# Nanobody variants against a DNA methylase

Target, a DNA methylase from Alphaproteobacteria: MHPVRRQISPHAARLRRERTEAEDRFWQAARNRQIDGFKFRFQHSLGPYVADFACLEAMLIVEIDGGQHTETGDARRTAFLEGRGFCVLRFWNNDVLSNLDGVVAVVRGALRDG

Starting nanobody, numbered sequentially rather than by an antibody scheme: QVQLVESGGGLVQAGGSLRLSCAASGRDFSSYIMGWFRQAPGKEREFVAVVTAKKGSTDYAHSVKGRFTISRDNAKNTVYLQMNSLKPEDTAVYYCAVLGYTFISEGSGYWGQGTQVTVSS

A model of the two together, with the target as the first chain:
Amino acid sequence: MHPVRRQISPHAARLRRERTEAEDRFWQAARNRQIDGFKFRFQHSLGPYVADFACLEAMLIVEIDGGQHTETGDARRTAFLEGRGFCVLRFWNNDVLSNLDGVVAVVRGALRDG
Amino acid sequence: QVQLVESGGGLVQAGGSLRLSCAASGRDFSSYIMGWFRQAPGKEREFVAVVTAKKGSTDYAHSVKGRFTISRDNAKNTVYLQMNSLKPEDTAVYYCAVLGYTFISEGSGYWGQGTQVTVSS
């Protein structure tokens, strides 16, 4: 009987680590009403989905993505959330990790545009 | 297919001005948040300016506030960056971007090719 071999993908492991770090980075910038006084909630449930970050006051959702989704593959999730009245913003892990100020500026713009 | 094409870069003396343009095609971007980023040699790409879709609100990196102005012309599907009082530290490749939805970093056209701005002292 042959043992089952686990294939360890450095790419997949790196993407998981980067997503967790990116979520932490954004949360540290958004928590305690730091972005224009708006309250963000981490991992907020909405129907069959769990939003990474939600600001209910502004009907804004922020999602941080590890690069394994296509625009088409995310369309159903986005349509559901927008049908509930939310604006959905998505950022790649690398955008958050290397350009947090830019991510926060976009989020602030969306909060003010609401 | 989405394309963003930056133009208006060049060589300019410190204190001078340039106006960058970003022509978008393949999709109407009037409902998207648009922005400018820049990357100097050996540095990470940094945020410069953003303009929102509905209200046209703007925001800027601290280093460019008061000198740069972002604007959009939805009829032309075009975003602009007016750069005044240019400094040598503004030297970079400038990129236009569609913001707020999924970025596809592998072969997708949500970022332009960039336009070089060089500010000599």
């Amino acid at each position: 009987m042959h043992p089952v071999r686990r294939q360890i993908s450095p790419h997949a492991a790196r993407l998981r680590r980067e997503r967790t770090e990116a979520e932490d980075r954004f949360w540290q910038a958004a928590r305690n009403r730091q972005i224009d006084g708006f309250k963000f909630r981490f991992q907020h449930s909405l129907g069959p989905y769990v939003a990474d970050f939600a600001c209910l006051e502004a009907m804004l959702i922020v999602e941080i993505d590890g690069g394994q989704h296509t625009e088409t593959g995310d369309a159903r999730r986005t349509a559901f959330l927008e049908g509930r009245g939310f604006c959905v913003l998505r950022f790649w892990n690398n955008d958050v990790l290397s350009n947090l100020d830019g991510v926060v500026a976009v989020v602030r713009g969306a909060l003010r545009d609401g | 297919q989405v394309q963003l094409v930056e133009s208006g870069g060049g060589l300019v003396q410190a204190g001078g001005s340039l106006r960058l343009s970003c022509a978008a095609s393949g999709r109407d971007f009037s409902s998207y948040i648009m922005g400018w980023f820049r990357q100097a040699p050996g540095k990470e790409r940094e945020f410069v300016a953003v303009v929102t879709a509905k209200k046209g609100s703007t925001d800027y990196a601290h280093s460019v506030k008061g000198r740069f102005t972002i604007s959009r012309d939805n009829a032309k599907n075009t975003v602009y960056l007016q750069m005044n009082s240019l400094k040598p530290e503004d030297t970079a490749v400038y990129y236009c971007a569609v913001l707020g939805y999924t970025f596809i970093s592998e072969g997708s056209g949500y970022w332009g090719q960039g336009t070089q701005v060089t500010v000599s002292s």

All structures here are computed, and every effect on binding is a prediction drawn from them, not a measurement.

## CDR1, CDR2 and the target helix at D113

In terms of binding the target, K54E+K55R+Y101G presumably makes the binder inferior to the running best, here the starting design. Before the change, K54 and K55 in CDR2 both make backbone hydrogen bonds to target D113, and K55 also bonds to the backbone of target R112. Y101 in CDR3 only grazes target E82 and V88. The variant cannot be placed reliably on the target. A glutamate beside the acidic D113 may be repelled, but the three mutations cannot be judged separately.

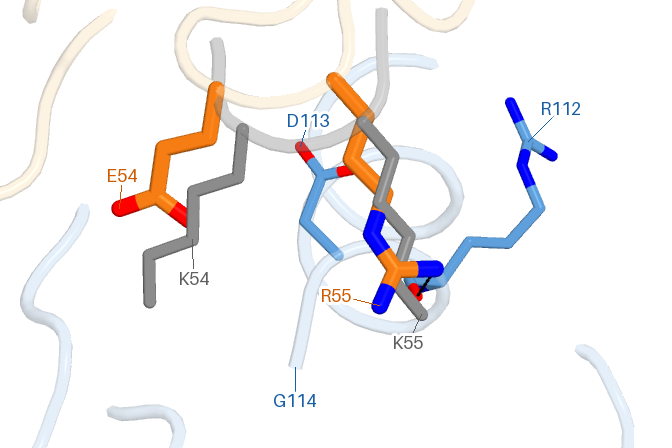
K54E and K55R near target R112, D113 and G114, with old side chains in gray, new ones in orange and target residues in blue. Only one of the repeated predictions is pictured each time, with dashes for its possible hydrogen bonds; only those that persist from model to model count as bonds in the text.

The I33Y+K55L variant is predicted to associate with the target less readily than the running best. I33 in CDR1 originally rests against target A110, while binder K55 bonds to target R112 and D113. No dependable pose emerges after the change. Tyrosine may be too bulky so close to the helix, or leucine may suit the polar surroundings of position 55 poorly.

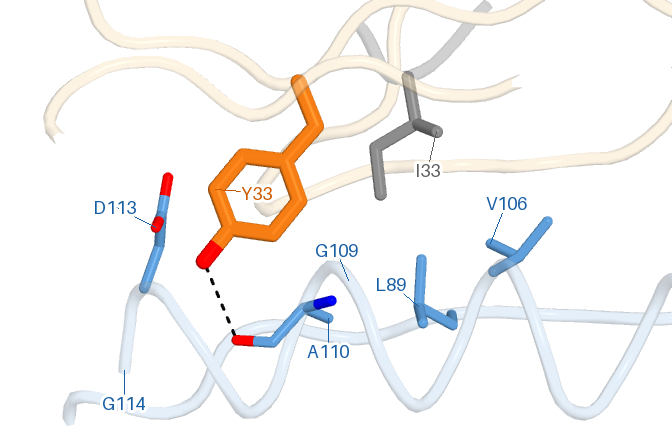
I33Y among target L89, V106, G109, A110 and D113.

For the I33F+T52I+K54F variant, predicted affinity falls relative to the running best. The mutations replace the side chain lying on target A110 and two CDR2 residues that hydrogen-bond to target D113, and the resulting pose is uncertain. Isoleucine lacks threonine's hydroxyl and phenylalanine lacks lysine's charge, so D113 plausibly loses favorable partners. Crowding by a ring at binder position 33 is again possible.

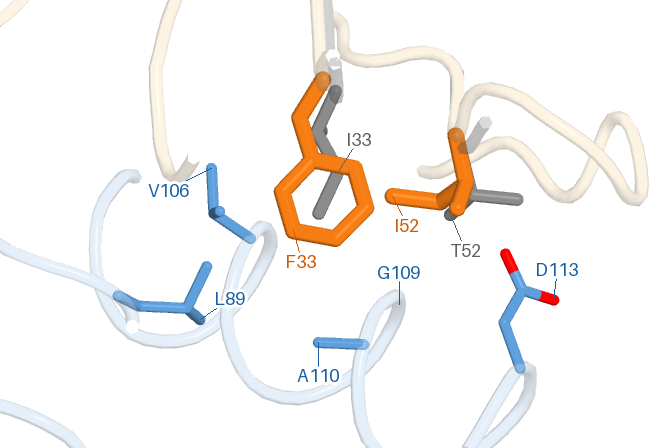
I33F and T52I beside target V106, G109, A110 and D113.

T52S+Y110R is expected to improve binding, and this variant becomes the running best. Binder S52 keeps threonine's hydrogen bond to target D113 and its contact with target G109, but no longer presses against D113. Nearby, binder V50, S57 and D59 gain contacts with target V106, R112 and A105, respectively. Removing a methyl group may let CDR2 settle closer to the helix. Binder position 110 has no steady contact as either tyrosine or arginine, though an indirect contribution cannot be excluded.

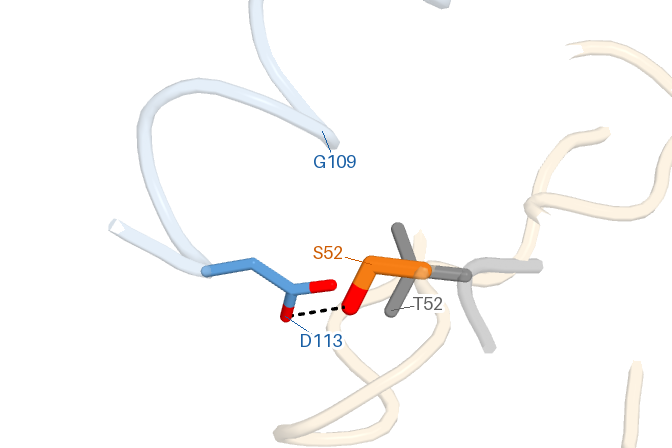
T52S next to target G109 and D113.

## The CDR3 side of the interface

I33V+F103G+S105T presumably yields a binder inferior to the running best. Binder I33 touches target V106 and A110, whereas the shorter valine reaches only V106. F103 gives up its contact with target T78, and the glycine makes a backbone hydrogen bond to target R90. Binder position 105 loses a faint contact with target E71. The pose shifts, bringing binder I104 onto T78 but breaking the hydrogen bonds from A53 and K54 to target D113 and from K55 to target R112. These CDR2 losses may outweigh the gains in CDR3.

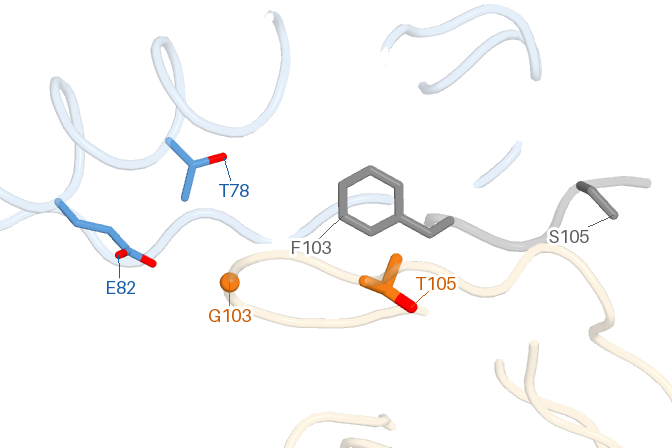
F103G and S105T with target T78 and E82, the old binder laid onto the new pose.

The G109P variant is modeled to associate less readily than the running best. Neither glycine nor proline at this CDR3 position holds a contact with the target, so the contacts do not explain the result. Proline restricts the backbone and may disfavor the shape this version of the loop needs.

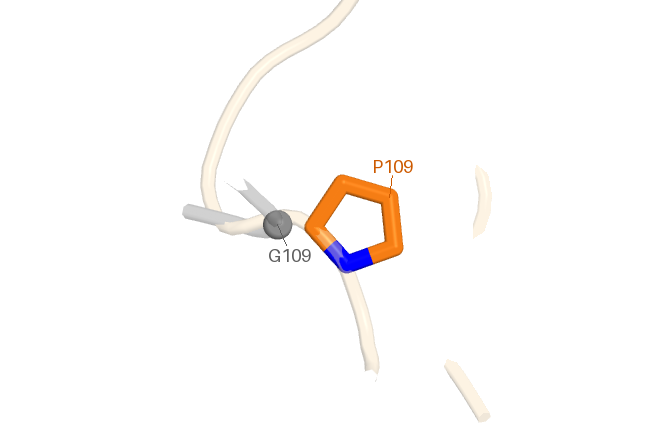
G109P in the binder, with no target residue close enough to be drawn.

## Along the target helix from A105 to D113

For the K55R+R110V variant, computed affinity stays about level, and the running best is kept. Like lysine, R55 bonds to the backbone of target R112, lies against target D113 and makes a backbone hydrogen bond to it. Binder position 110 still has no steady partner. Either long, basic side chain appears to serve at position 55.

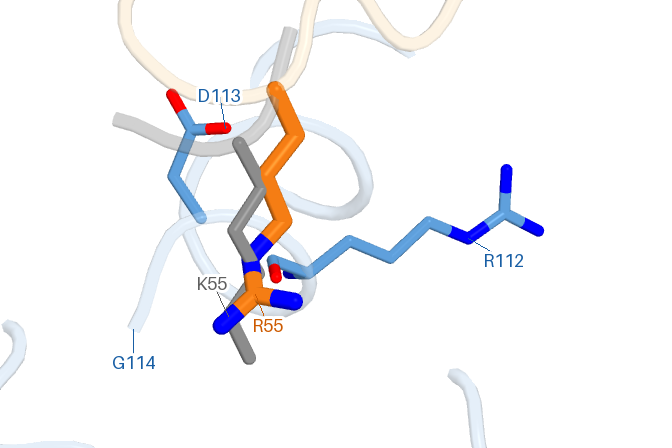
K55R beside target R112, D113 and G114.

D59L is expected to weaken binding greatly. In the running best, binder D59 forms a salt bridge with target R108 and touches target A105. With leucine, no trustworthy pose is found. Leucine is similarly branched but uncharged, so this single mutation suggests that pairing with R108 is an important anchor.

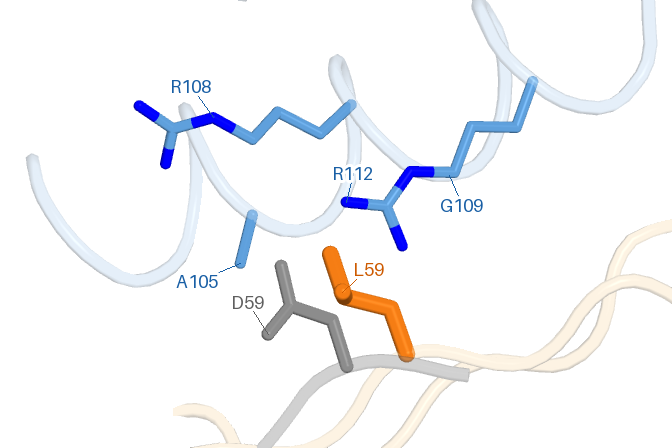
D59L facing target A105, R108, G109 and R112.

In terms of binding, K54T presumably leaves the binder far inferior to the running best. K54 lies against target D113 and makes a backbone hydrogen bond to it, while the threonine variant has no well-defined placement. Although that bond uses the backbone, the side chain seems to matter. Lysine may complement the acidic D113, or a β-branched residue may distort the loop.

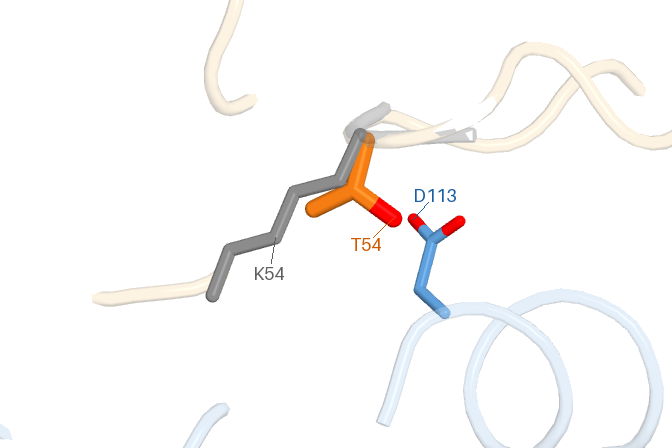
K54T near target D113, the variant laid onto the earlier design's pose.

The L99K variant is predicted to associate about as readily as the running best and is not carried forward. L99 in CDR3 sits against target V106, whereas lysine only brushes target L89, R90 and V106. The leucine contact may contribute little, or lysine's aliphatic stem may partly replace it.

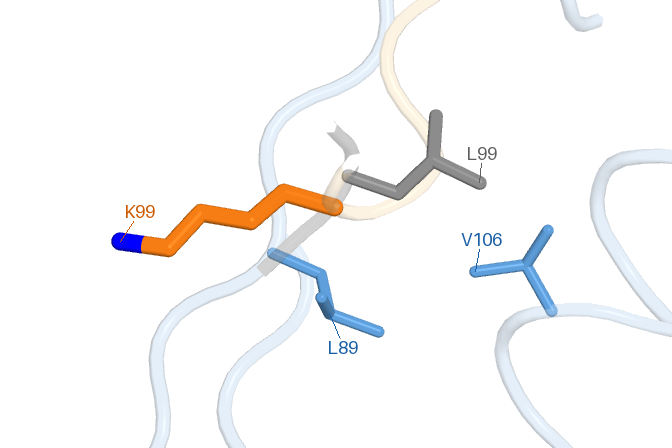
L99K near target L89 and V106.

With G56S+D59T+R110K, predicted affinity drops below that of the running best. Beforehand, binder G56 only skims target D113 and binder R110 has no steady contact, but D59 pairs with target R108. The variant's pose is unresolved. Threonine is polar yet cannot form the salt bridge, which fits the D59L result, although the other mutations may contribute.

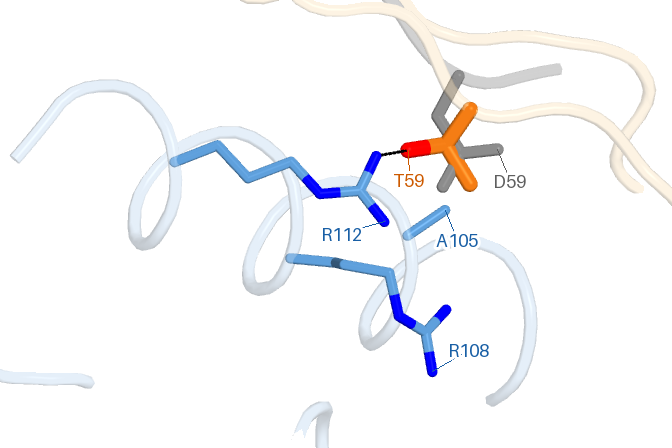
D59T with target A105, R108 and R112.

S52G+D59L+S105T is expected to weaken binding sharply. It removes both the serine that bonds to target D113 and the aspartate that pairs with target R108. Binder S105, also replaced, has only a marginal contact with target E71. No reliable complex results. D59L alone already brings a large predicted loss, so this variant says little about the other two mutations.

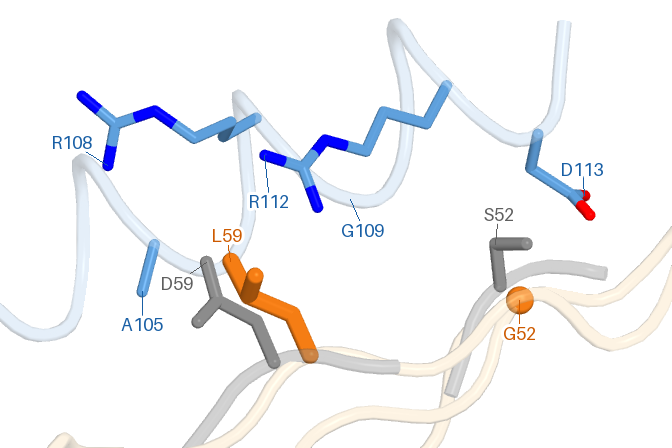
S52G and D59L along target A105, R108, G109, R112 and D113.

## CDR3, CDR2 and the target surface around C87 to W92

E106G presumably makes the binder superior to the running best, and it is carried forward with T52S+Y110R. Binder position 106 has no steady target contact before or after, so the contacts offer no explanation. Glycine may give CDR3 useful flexibility, or losing the negative charge may help.

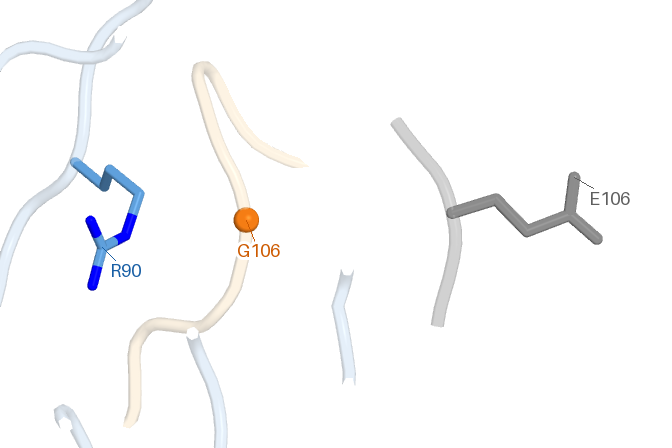
E106G near target R90, the old binder laid onto the new pose.

The T58S+T102Y+F103R variant is predicted to associate far less readily than the new running best. Binder T102 and F103 have no steady contacts in that design. After the change, Y102 lies against target C87, V88 and L89, and R103 forms a salt bridge with target E82. However, the pose shifts, and target R112 loses its hydrogen bond from binder K55, its contact with S57 and a light touch from position 58. As with I33V+F103G+S105T, new CDR3 contacts seem unable to compensate for a disturbed CDR2.

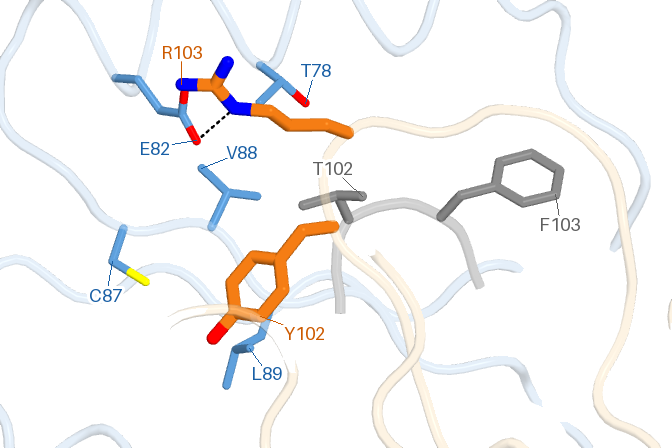
T102Y and F103R with target T78, E82, C87, V88 and L89, the old binder laid onto the new pose.

For the A53R variant, computed affinity falls steeply relative to the running best. Binder A53 makes a backbone hydrogen bond to target D113, and with arginine the binder finds no convincing position. A positive charge near D113 is apparently not enough, and this part of the loop may have room only for a small side chain.

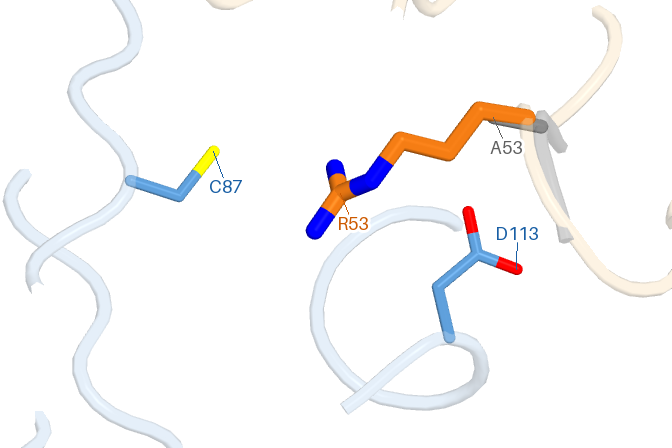
A53R near target C87 and D113.

L99H+S108Y+G109P is expected to improve binding greatly, and the variant becomes the running best. Binder H99 keeps leucine's contact with target V106 and adds target F91. Binder positions 108 and 109 previously have no steady contacts. Now Y108 hydrogen-bonds to target D65 and D74 and nestles against target D65, R90, F91 and W92, while P109 meets F91. Binder G106 and G107 also gain backbone hydrogen bonds to target R90, and framework E44 gains a contact with target S98.

Tyrosine plausibly suits this site because its ring can cover an aromatic surface while its hydroxyl reaches the aspartates. Still, no variant isolates its effect. G109P alone weakens predicted binding in an earlier design, so here it is either helped by its new neighbors or outweighed by them.

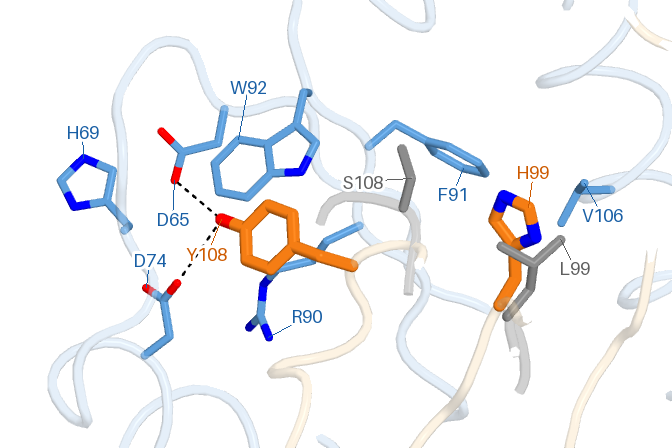
S108Y and L99H among target D65, H69, D74, R90, F91, W92 and V106.

## The whole interface

The best design overall carries T52S+L99H+E106G+S108Y+G109P+Y110R. Its interface is modeled with confidence, and it is predicted to bind far better than the starting nanobody.

Final sequence: QVQLVESGGGLVQAGGSLRLSCAASGRDFSSYIMGWFRQAPGKEREFVAVVSAKKGSTDYAHSVKGRFTISRDNAKNTVYLQMNSLKPEDTAVYYCAVHGYTFISGGYPRWGQGTQVTVSS

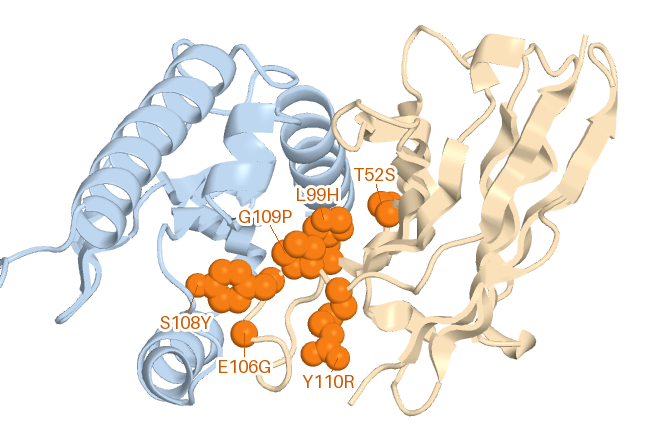
The whole final complex, with the target in pale blue, the binder in pale orange and side chains that differ from the start as orange spheres.

The predictions favor a binder that holds the target helix through CDR2. Binder residues 52 to 55 surround target D113 with hydrogen bonds. The favored loop has a small hydroxyl side chain at 52, a small residue at 53, lysine at 54 and lysine or arginine at 55, with aspartate at 59 pairing with target R108. Binder I33 and V50 supply moderately sized hydrophobic groups against target A105, V106 and A110, while framework F37 and F47 cover the region around target N99 and G102.

In CDR3, the predictions favor reaching the target strand from R90 to W92 with glycines at binder positions 106 and 107 and the combination of H99, Y108 and P109. They disfavor removing the charge at binder position 59, replacing K54 or putting a bulky arginine at 53. Aromatic residues at 33 also look unfavorable, though they appear only alongside other mutations. New CDR3 contacts are best avoided when they come at the cost of CDR2's hydrogen bonds to target R112 and D113.